Researcher: What surface of the target, a bacterial toxin, does this nanobody cover?

The target sequence is: MAKVIFRQEAINDLNDIWTYTYEKWSEKQADTYYATIKITCSGIGENPTIGKEYHGINRKLLGLTSGKHIIFYQQISNERIEIVRILHERMDLENQITY

The starting nanobody is: EVQLVESGGGLVQAGGSLRLSCAASGFTFTDYFMDWYRQAPGKQRVVVASILSGGKLRYSNSVKGRFTISRDNAKNTVYLQMNSLKPEDTAVYYCAAREFPVTTGSVLRYWGQGTQVTVSS

The predicted pose of the binder on its target:
């Protein structure tokens, strides 16, 4: 099982998702969706190859969908996964991810 | 044990300013998002400002431009500077710590006991 760590940008993305969901719907829905995304991130540690390749951005970059968002991550070592960004599926992905 | 203690509330005239403080203890301060909530009489509590561990700030539209959230990691303290206060800002203000590294399917949140802010016209 690989340890999952979060890049600061991904931490910010999580809070942005929580805030948007809170403002749009409710605190309960924001908490639920946030928790669902976090559980999906933990699952990447158990199966790091589960995501889809995004080689147009970075050869090592994988993406896994959770709800309406894509969790972008890369394997740093056999024991470590870094969550790079968590972006809405309709965003311009190439302009949102910096290497 | 986890503790959040708010202070700095009081009575102030409209147009005035107050600075709220929230002293935190019993947890690793940088592992949490810190929120200020308020609850007006008869209403549900709502988030008015948030500060992330990386320093990124969020404000509700009702307080944007008037309120400023900040944190002092050395003192484990979060502040809410409230300027240009209006009677509709009257509420009990709560400091909350929202766990960032969620290890379960739920969001763990800690609450202070609140501090009353009353803005007179």
């Amino acid at each position: 099982m690989a340890k999952v760590i979060f890049r600061q940008e991904a931490i910010n993305d999580l809070n942005d998702i929580w805030t948007y969901t809170y403002e749009k719907w409710s605190e309960k829905q924001a908490d639920t969706y946030y928790a669902t995304i976090k559980i999906t991130c933990s699952g990447i540690g158990e199966n790091p190859t589960i995501g889809k390749e995004y080689h147009g951005i970075n050869r090592k970059l994988l993406g896994l969908t959770s709800g309406k968002h894509i969790i972008f991550y890369q394997q740093i070592s056999n024991e470590r996964i870094e969550i790079v960004r968590i972006l809405h599926e309709r965003m311009d992905l190439e302009n949102q991810i910096t290497y | 044990e986890v503790q959040l203690v708010e202070s700095g509330g009081g009575l102030v005239q409209a147009g005035g300013s107050l600075r709220l403080s929230c002293a935190a203890s019993g947890f690793t301060f940088t592992d949490y998002f810190m929120d200020w909530y308020r609850q007006a009489p008869g209403k549900q509590r709502v988030v008015v400002a948030s500060i992330l561990s990386g320093g990124k700030l969020r404000y509700s539209n009702s307080v944007k431009g008037r309120f400023t959230i900040s944190r002092d990691n050395a003192k484990n303290t979060v502040y809410l500077q409230m300027n240009s206060l209006k009677p509709e800002d009257t509420a009990v203000y709560y400091c909350a710590a929202r766990e960032f590294p969620v290890t379960t399917g739920s969001v763990l949140r800690y609450w202070g006991q609140g501090t009353q802010v009353t803005v007179s016209s």

Modeller: A mostly helical face, with a little strand alongside. Nothing here is measured in a lab: the structures are predicted, and each effect is judged from the computed interface. Numbering runs sequentially along each chain, not by an antibody scheme.

Researcher: R98K+R109K replaces two CDR3 arginines in a starting binder with no reliable pose to read contacts from. Is this variant a stronger or weaker binder?

Modeller: Stronger, by prediction, and it becomes the parent sequence. Both lysines form salt bridges with target Glu27, and Lys98 also pairs with target Asp31. Charge is unchanged, so lysine's smaller tip may fit this acidic patch better.

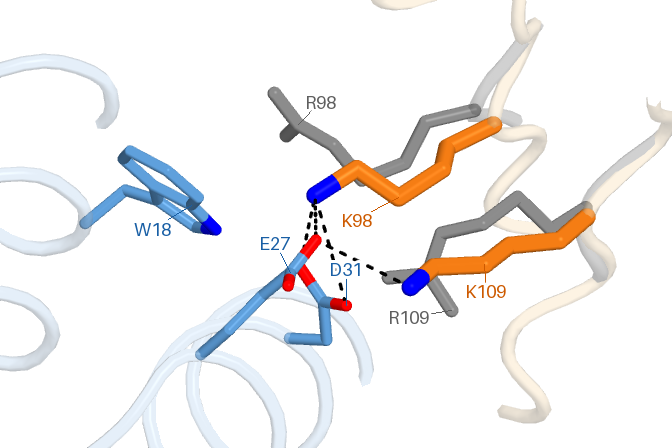
R98K+R109K near target Glu27 and Asp31, with old side chains overlaid in gray, new ones orange and target residues blue. In every panel, a dashed line is a polar contact in that particular model; the text goes by what most predictions agree on, which may be fewer bonds.

Researcher: In CDR2, Leu52 rests against target Asn15 and Trp18, while Arg58 lies on target Trp18 and Tyr22 and pairs with Glu23. Is L52Q+R58H likely to reinforce the interaction?

Modeller: No, likely undermined, and severely. No dependable pose remains. Losing leucine's hydrophobic contact could matter, but this variant cannot separate the replacements.

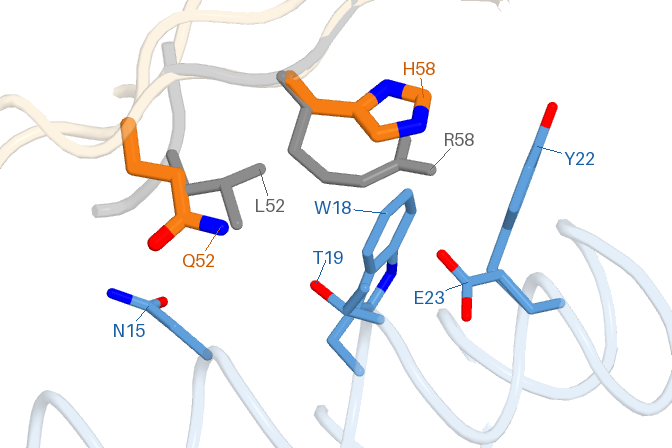
L52Q+R58H overlaid on the parent pose, near target Asn15, Trp18, Tyr22 and Glu23.

Researcher: Thr104 in CDR3 only grazes target Ile39. Is T104M worth synthesizing for tighter binding?

Modeller: No, it is predicted to bind far worse, with no trustworthy placement. Methionine may be too long, though so faint a contact hardly explains the drop.

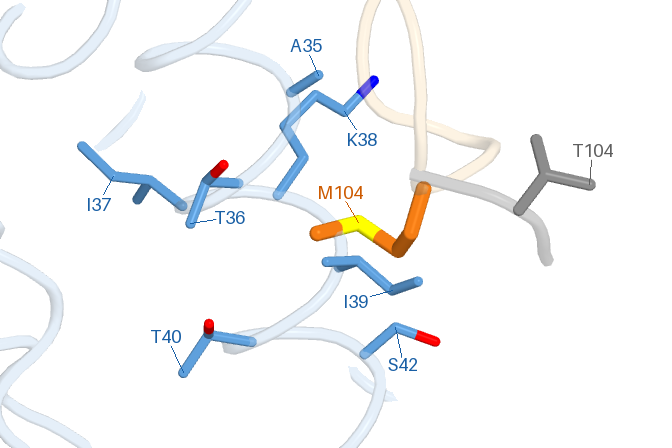
T104M overlaid on the parent pose, near target Ile39.

Researcher: Would K98D+K109D, replacing the lysines at the target's Glu27 and Asp31 patch, be a gain or a loss?

Modeller: A large predicted loss, leaving the pose unresolved. The aspartates would presumably be repelled by the target's carboxylates.

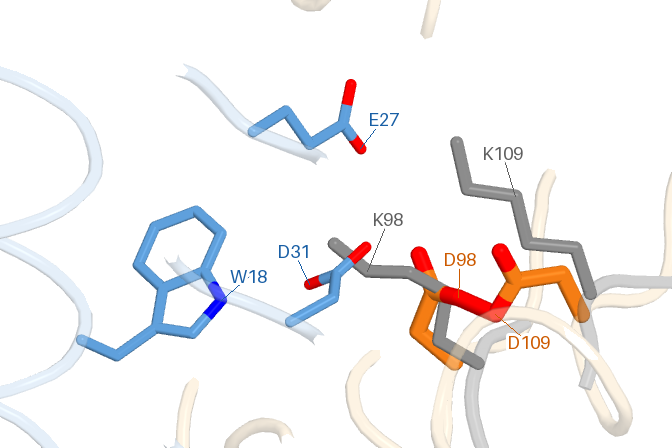
K98D+K109D overlaid on the parent pose, near target Glu27 and Asp31.

Researcher: K98F+V102L changes the salt-bridging Lys98 and CDR3's Val102, which touches target Lys38 and Ser42. Tell me plainly whether it helps or harms.

Modeller: It harms predicted binding greatly, and no clear pose emerges. Phenylalanine cannot form salt bridges, although the leucine may contribute too.

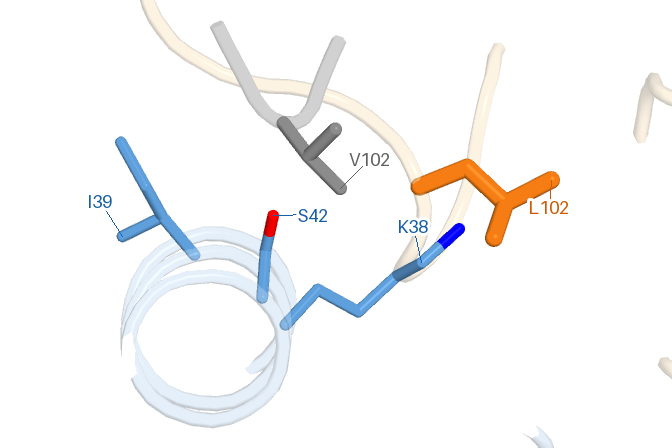
V102L overlaid on the parent pose, near target Lys38 and Ser42.

Researcher: Lys56 in CDR2 forms a salt bridge with target Asp16. Is K56G stronger or weaker than the parent sequence?

Modeller: Neither, it is predicted about on par and is not kept. Glycine just brushes target Asn15, suggesting that this bridge is dispensable.

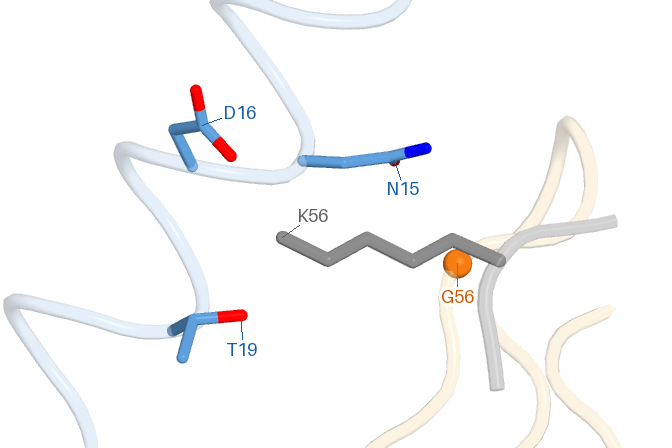
K56G beside target Asn15, Asp16 and Thr19.

Researcher: Is L52H, replacing the leucine against target Asn15 and Trp18, likely to reinforce the interaction?

Modeller: No, predicted strength stays about the same, and the parent sequence stands. However, the binder sits differently, with His52 skimming target Gln8, so histidine need not suit the original site.

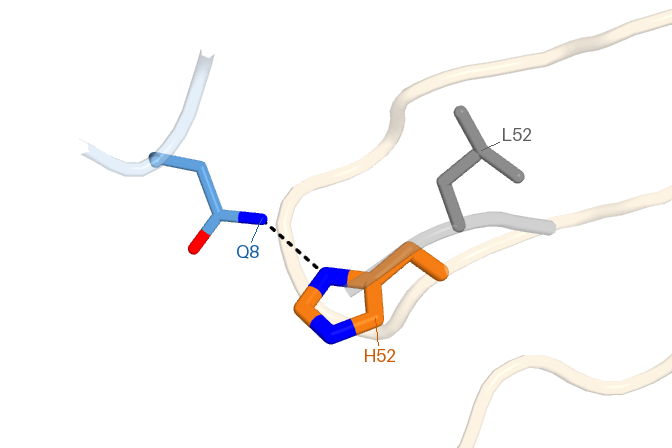
L52H near target Gln8, with the old binder overlaid on the new pose.

Researcher: K56Q+V102I alters the contacts with target Asp16 and with Lys38 and Ser42. Is it worth making for tighter binding?

Modeller: Probably not; computed binding looks unchanged, so it is set aside. Gln56 hydrogen-bonds to target Asn15, Ile102 keeps valine's partners, and binder Lys109 gains a bridge to target Asp31. Again, the Asp16 pairing seems optional.

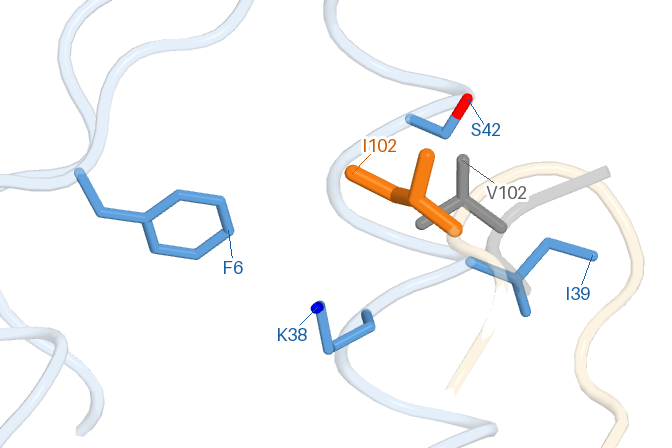
V102I near target Phe6, Lys38 and Ser42.

Researcher: Ser53 in CDR2 has a backbone hydrogen bond to target Asn15, and Lys98 bridges target Glu27 and Asp31. Would S53Y+K98F be a gain or a loss?

Modeller: A heavy predicted loss, without a credible pose. Both variants containing K98F fare badly, which points toward the lost charge without isolating it.

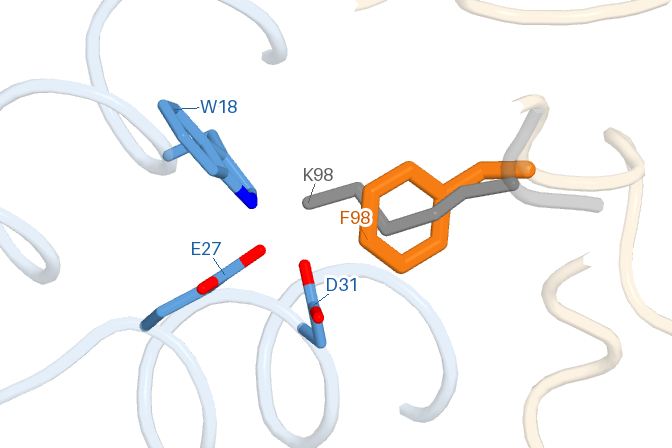
K98F overlaid on the parent pose, near target Trp18, Glu27 and Asp31.

Researcher: L52P+R58H replaces the two CDR2 residues lying against target Trp18. Does it help or harm?

Modeller: It harms modelled binding. The pose shifts, leaving Pro52 scarcely touching target Asn15 and His58 against target Thr19. Binder Phe33 moves from target Trp18 to Ile11 and Asn15, and binder Lys98 loses target Glu27. Proline may distort the loop.

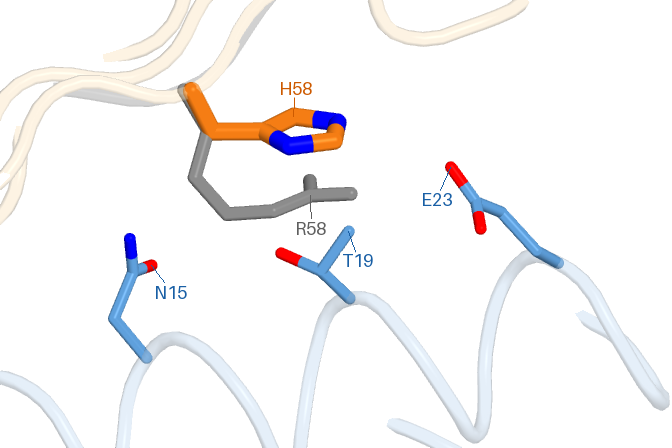
R58H near target Thr19 and Glu23, with the old binder overlaid on the new pose.

Researcher: Phe33 in CDR1 nestles against target Trp18 and Tyr34, while Lys98 holds the acidic patch. Is F33W+K98H stronger or weaker?

Modeller: Far weaker in the prediction, with its placement uncertain. Tryptophan may crowd the aromatic surface, and mostly neutral histidine is probably a poor substitute for lysine.

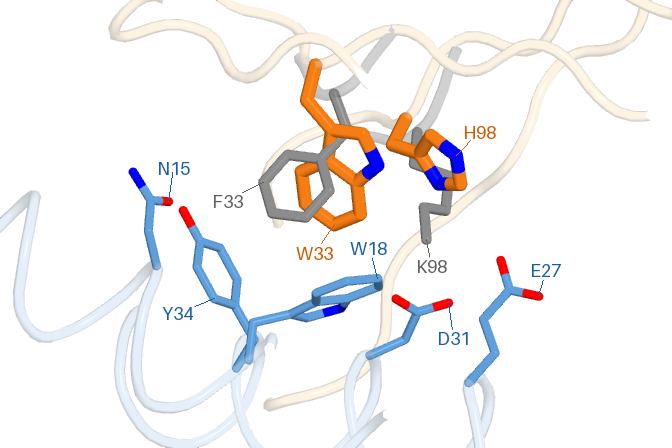
F33W+K98H overlaid on the parent pose, near target Trp18, Glu27, Asp31 and Tyr34.

Researcher: Phe100 in CDR3 covers target Asp31, Tyr34 and Ala35, and binder Ser53 bonds to target Asn15. Is S53D+F100M likely to reinforce binding?

Modeller: No, it is expected to undermine it badly, and no firm pose appears. Either losing the flat ring or adding negative charge near an acidic face could be responsible.

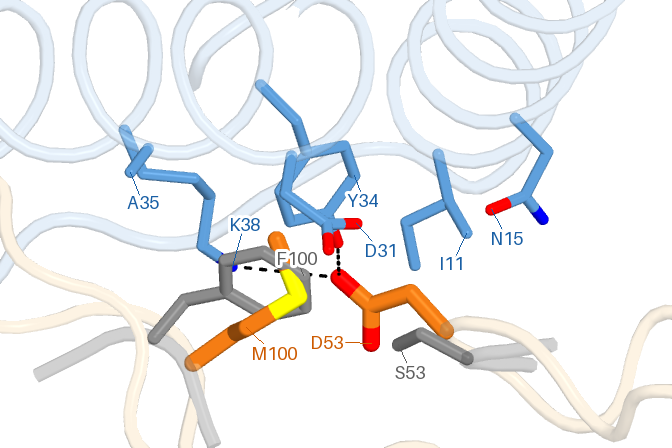
S53D+F100M near target Asn15, Asp31, Tyr34 and Ala35.

Researcher: F100Y+V107L changes two CDR3 residues that both contact target Asp31. Is it worth synthesizing?

Modeller: No, predicted binding is much worse, with no reliable arrangement. Both replacements look conservative, but each adds bulk where room may be scarce.

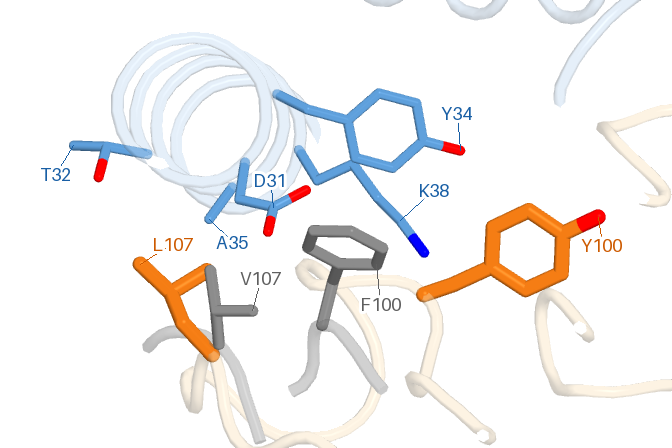
F100Y+V107L overlaid on the parent pose, near target Asp31, Tyr34 and Ala35.

Researcher: Binder Ser53 bonds to target Asn15, and Val102 meets target Lys38 and Ser42. Would S53I+V102F be a gain or a loss?

Modeller: A predicted gain, and both enter the parent sequence. Ile53 keeps the backbone bond, while Phe102 retains valine's partners and reaches target Val4, Phe6 and Cys41. Binder Lys109 also picks up target Asp31. The ring's added hydrophobic contact is the likeliest reason, though neither replacement appears alone.

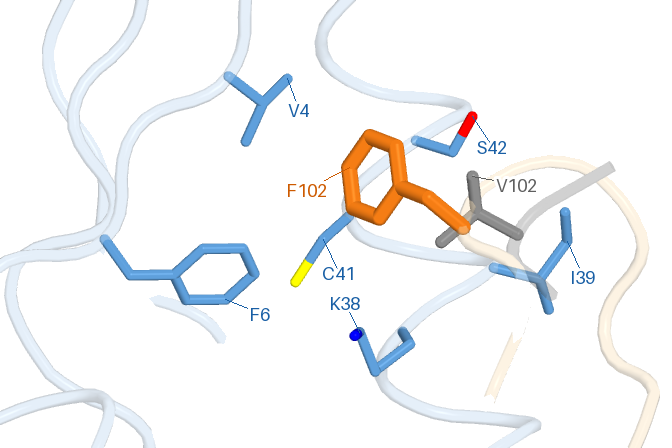
V102F among target Val4, Phe6, Lys38, Cys41 and Ser42.

Researcher: Binder Arg58 now lies across target Trp18, Thr19 and Tyr22, with a salt bridge to Glu23. Plainly, does R58H help or harm?

Modeller: It helps greatly in the prediction and is carried forward. His58 keeps that packing and hydrogen-bonds to target Glu23. Framework Val47 gains contact with target Glu27, while binder Lys109 loses its bridge to target Asp31. A compact ring may suit this aromatic surface. The earlier losses with R58H thus probably reflect position 52, although the parent sequence also differs.

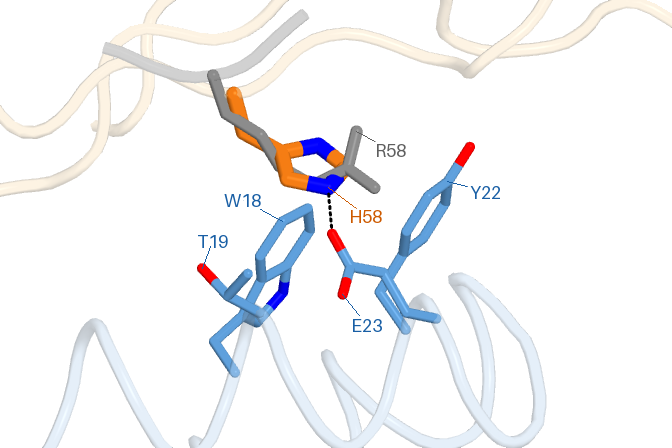
R58H beside target Trp18, Thr19, Tyr22 and Glu23.

Researcher: Binder Phe33 and Leu52 share target Trp18, and touch its Tyr34 and Asn15 respectively. Is F33I+L52F stronger or weaker?

Modeller: Much weaker, as modelled, with no convincing pose. Both positions stay hydrophobic, so shape probably matters here.

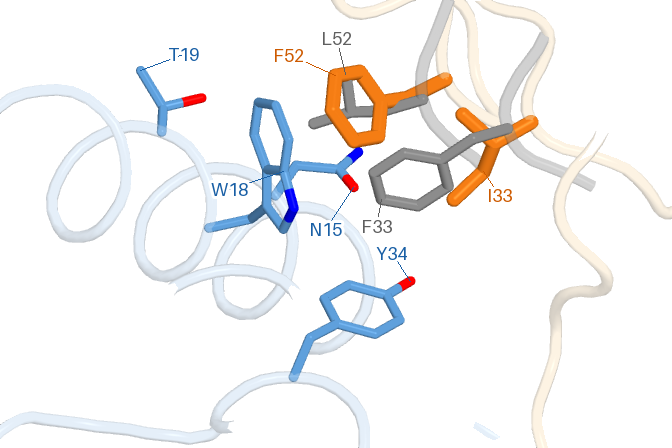
F33I+L52F overlaid on the parent pose, near target Asn15, Trp18 and Tyr34.

Researcher: Which variant ranks highest overall?

Modeller: S53I+R58H+R98K+V102F+R109K, predicted to bind far better than the start, with moderate confidence in its interface.

Its sequence is: EVQLVESGGGLVQAGGSLRLSCAASGFTFTDYFMDWYRQAPGKQRVVVASILIGGKLHYSNSVKGRFTISRDNAKNTVYLQMNSLKPEDTAVYYCAAKEFPFTTGSVLKYWGQGTQVTVSS

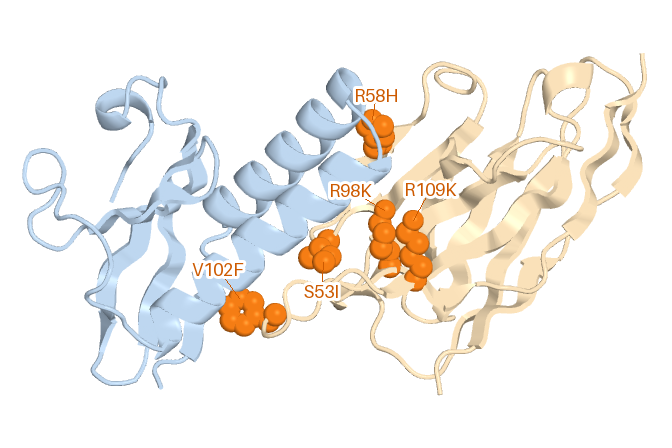
The final complex, with the target pale blue, the binder pale orange and side chains differing from the start as orange spheres.

Researcher: What does this target want from a binder?

Modeller: The predictions favor lysines at binder positions 98 and 109, facing the acidic patch of target Glu27 and Asp31. Around target Trp18, Tyr22 and Tyr34, they favor closely fitted side chains: the binder's Phe33, Leu52, His58 and Phe100. Phenylalanine at 102, accompanied by Ile53, extends the hydrophobic contact to the target's strand. Binder position 56 appears tolerant.

They argue against acids at 98 and 109, and against methionine at 104. On the less certain evidence of paired replacements, avoid neutral residues at 98, glutamine or proline at 52, and changes of size at 33, 100 and 107.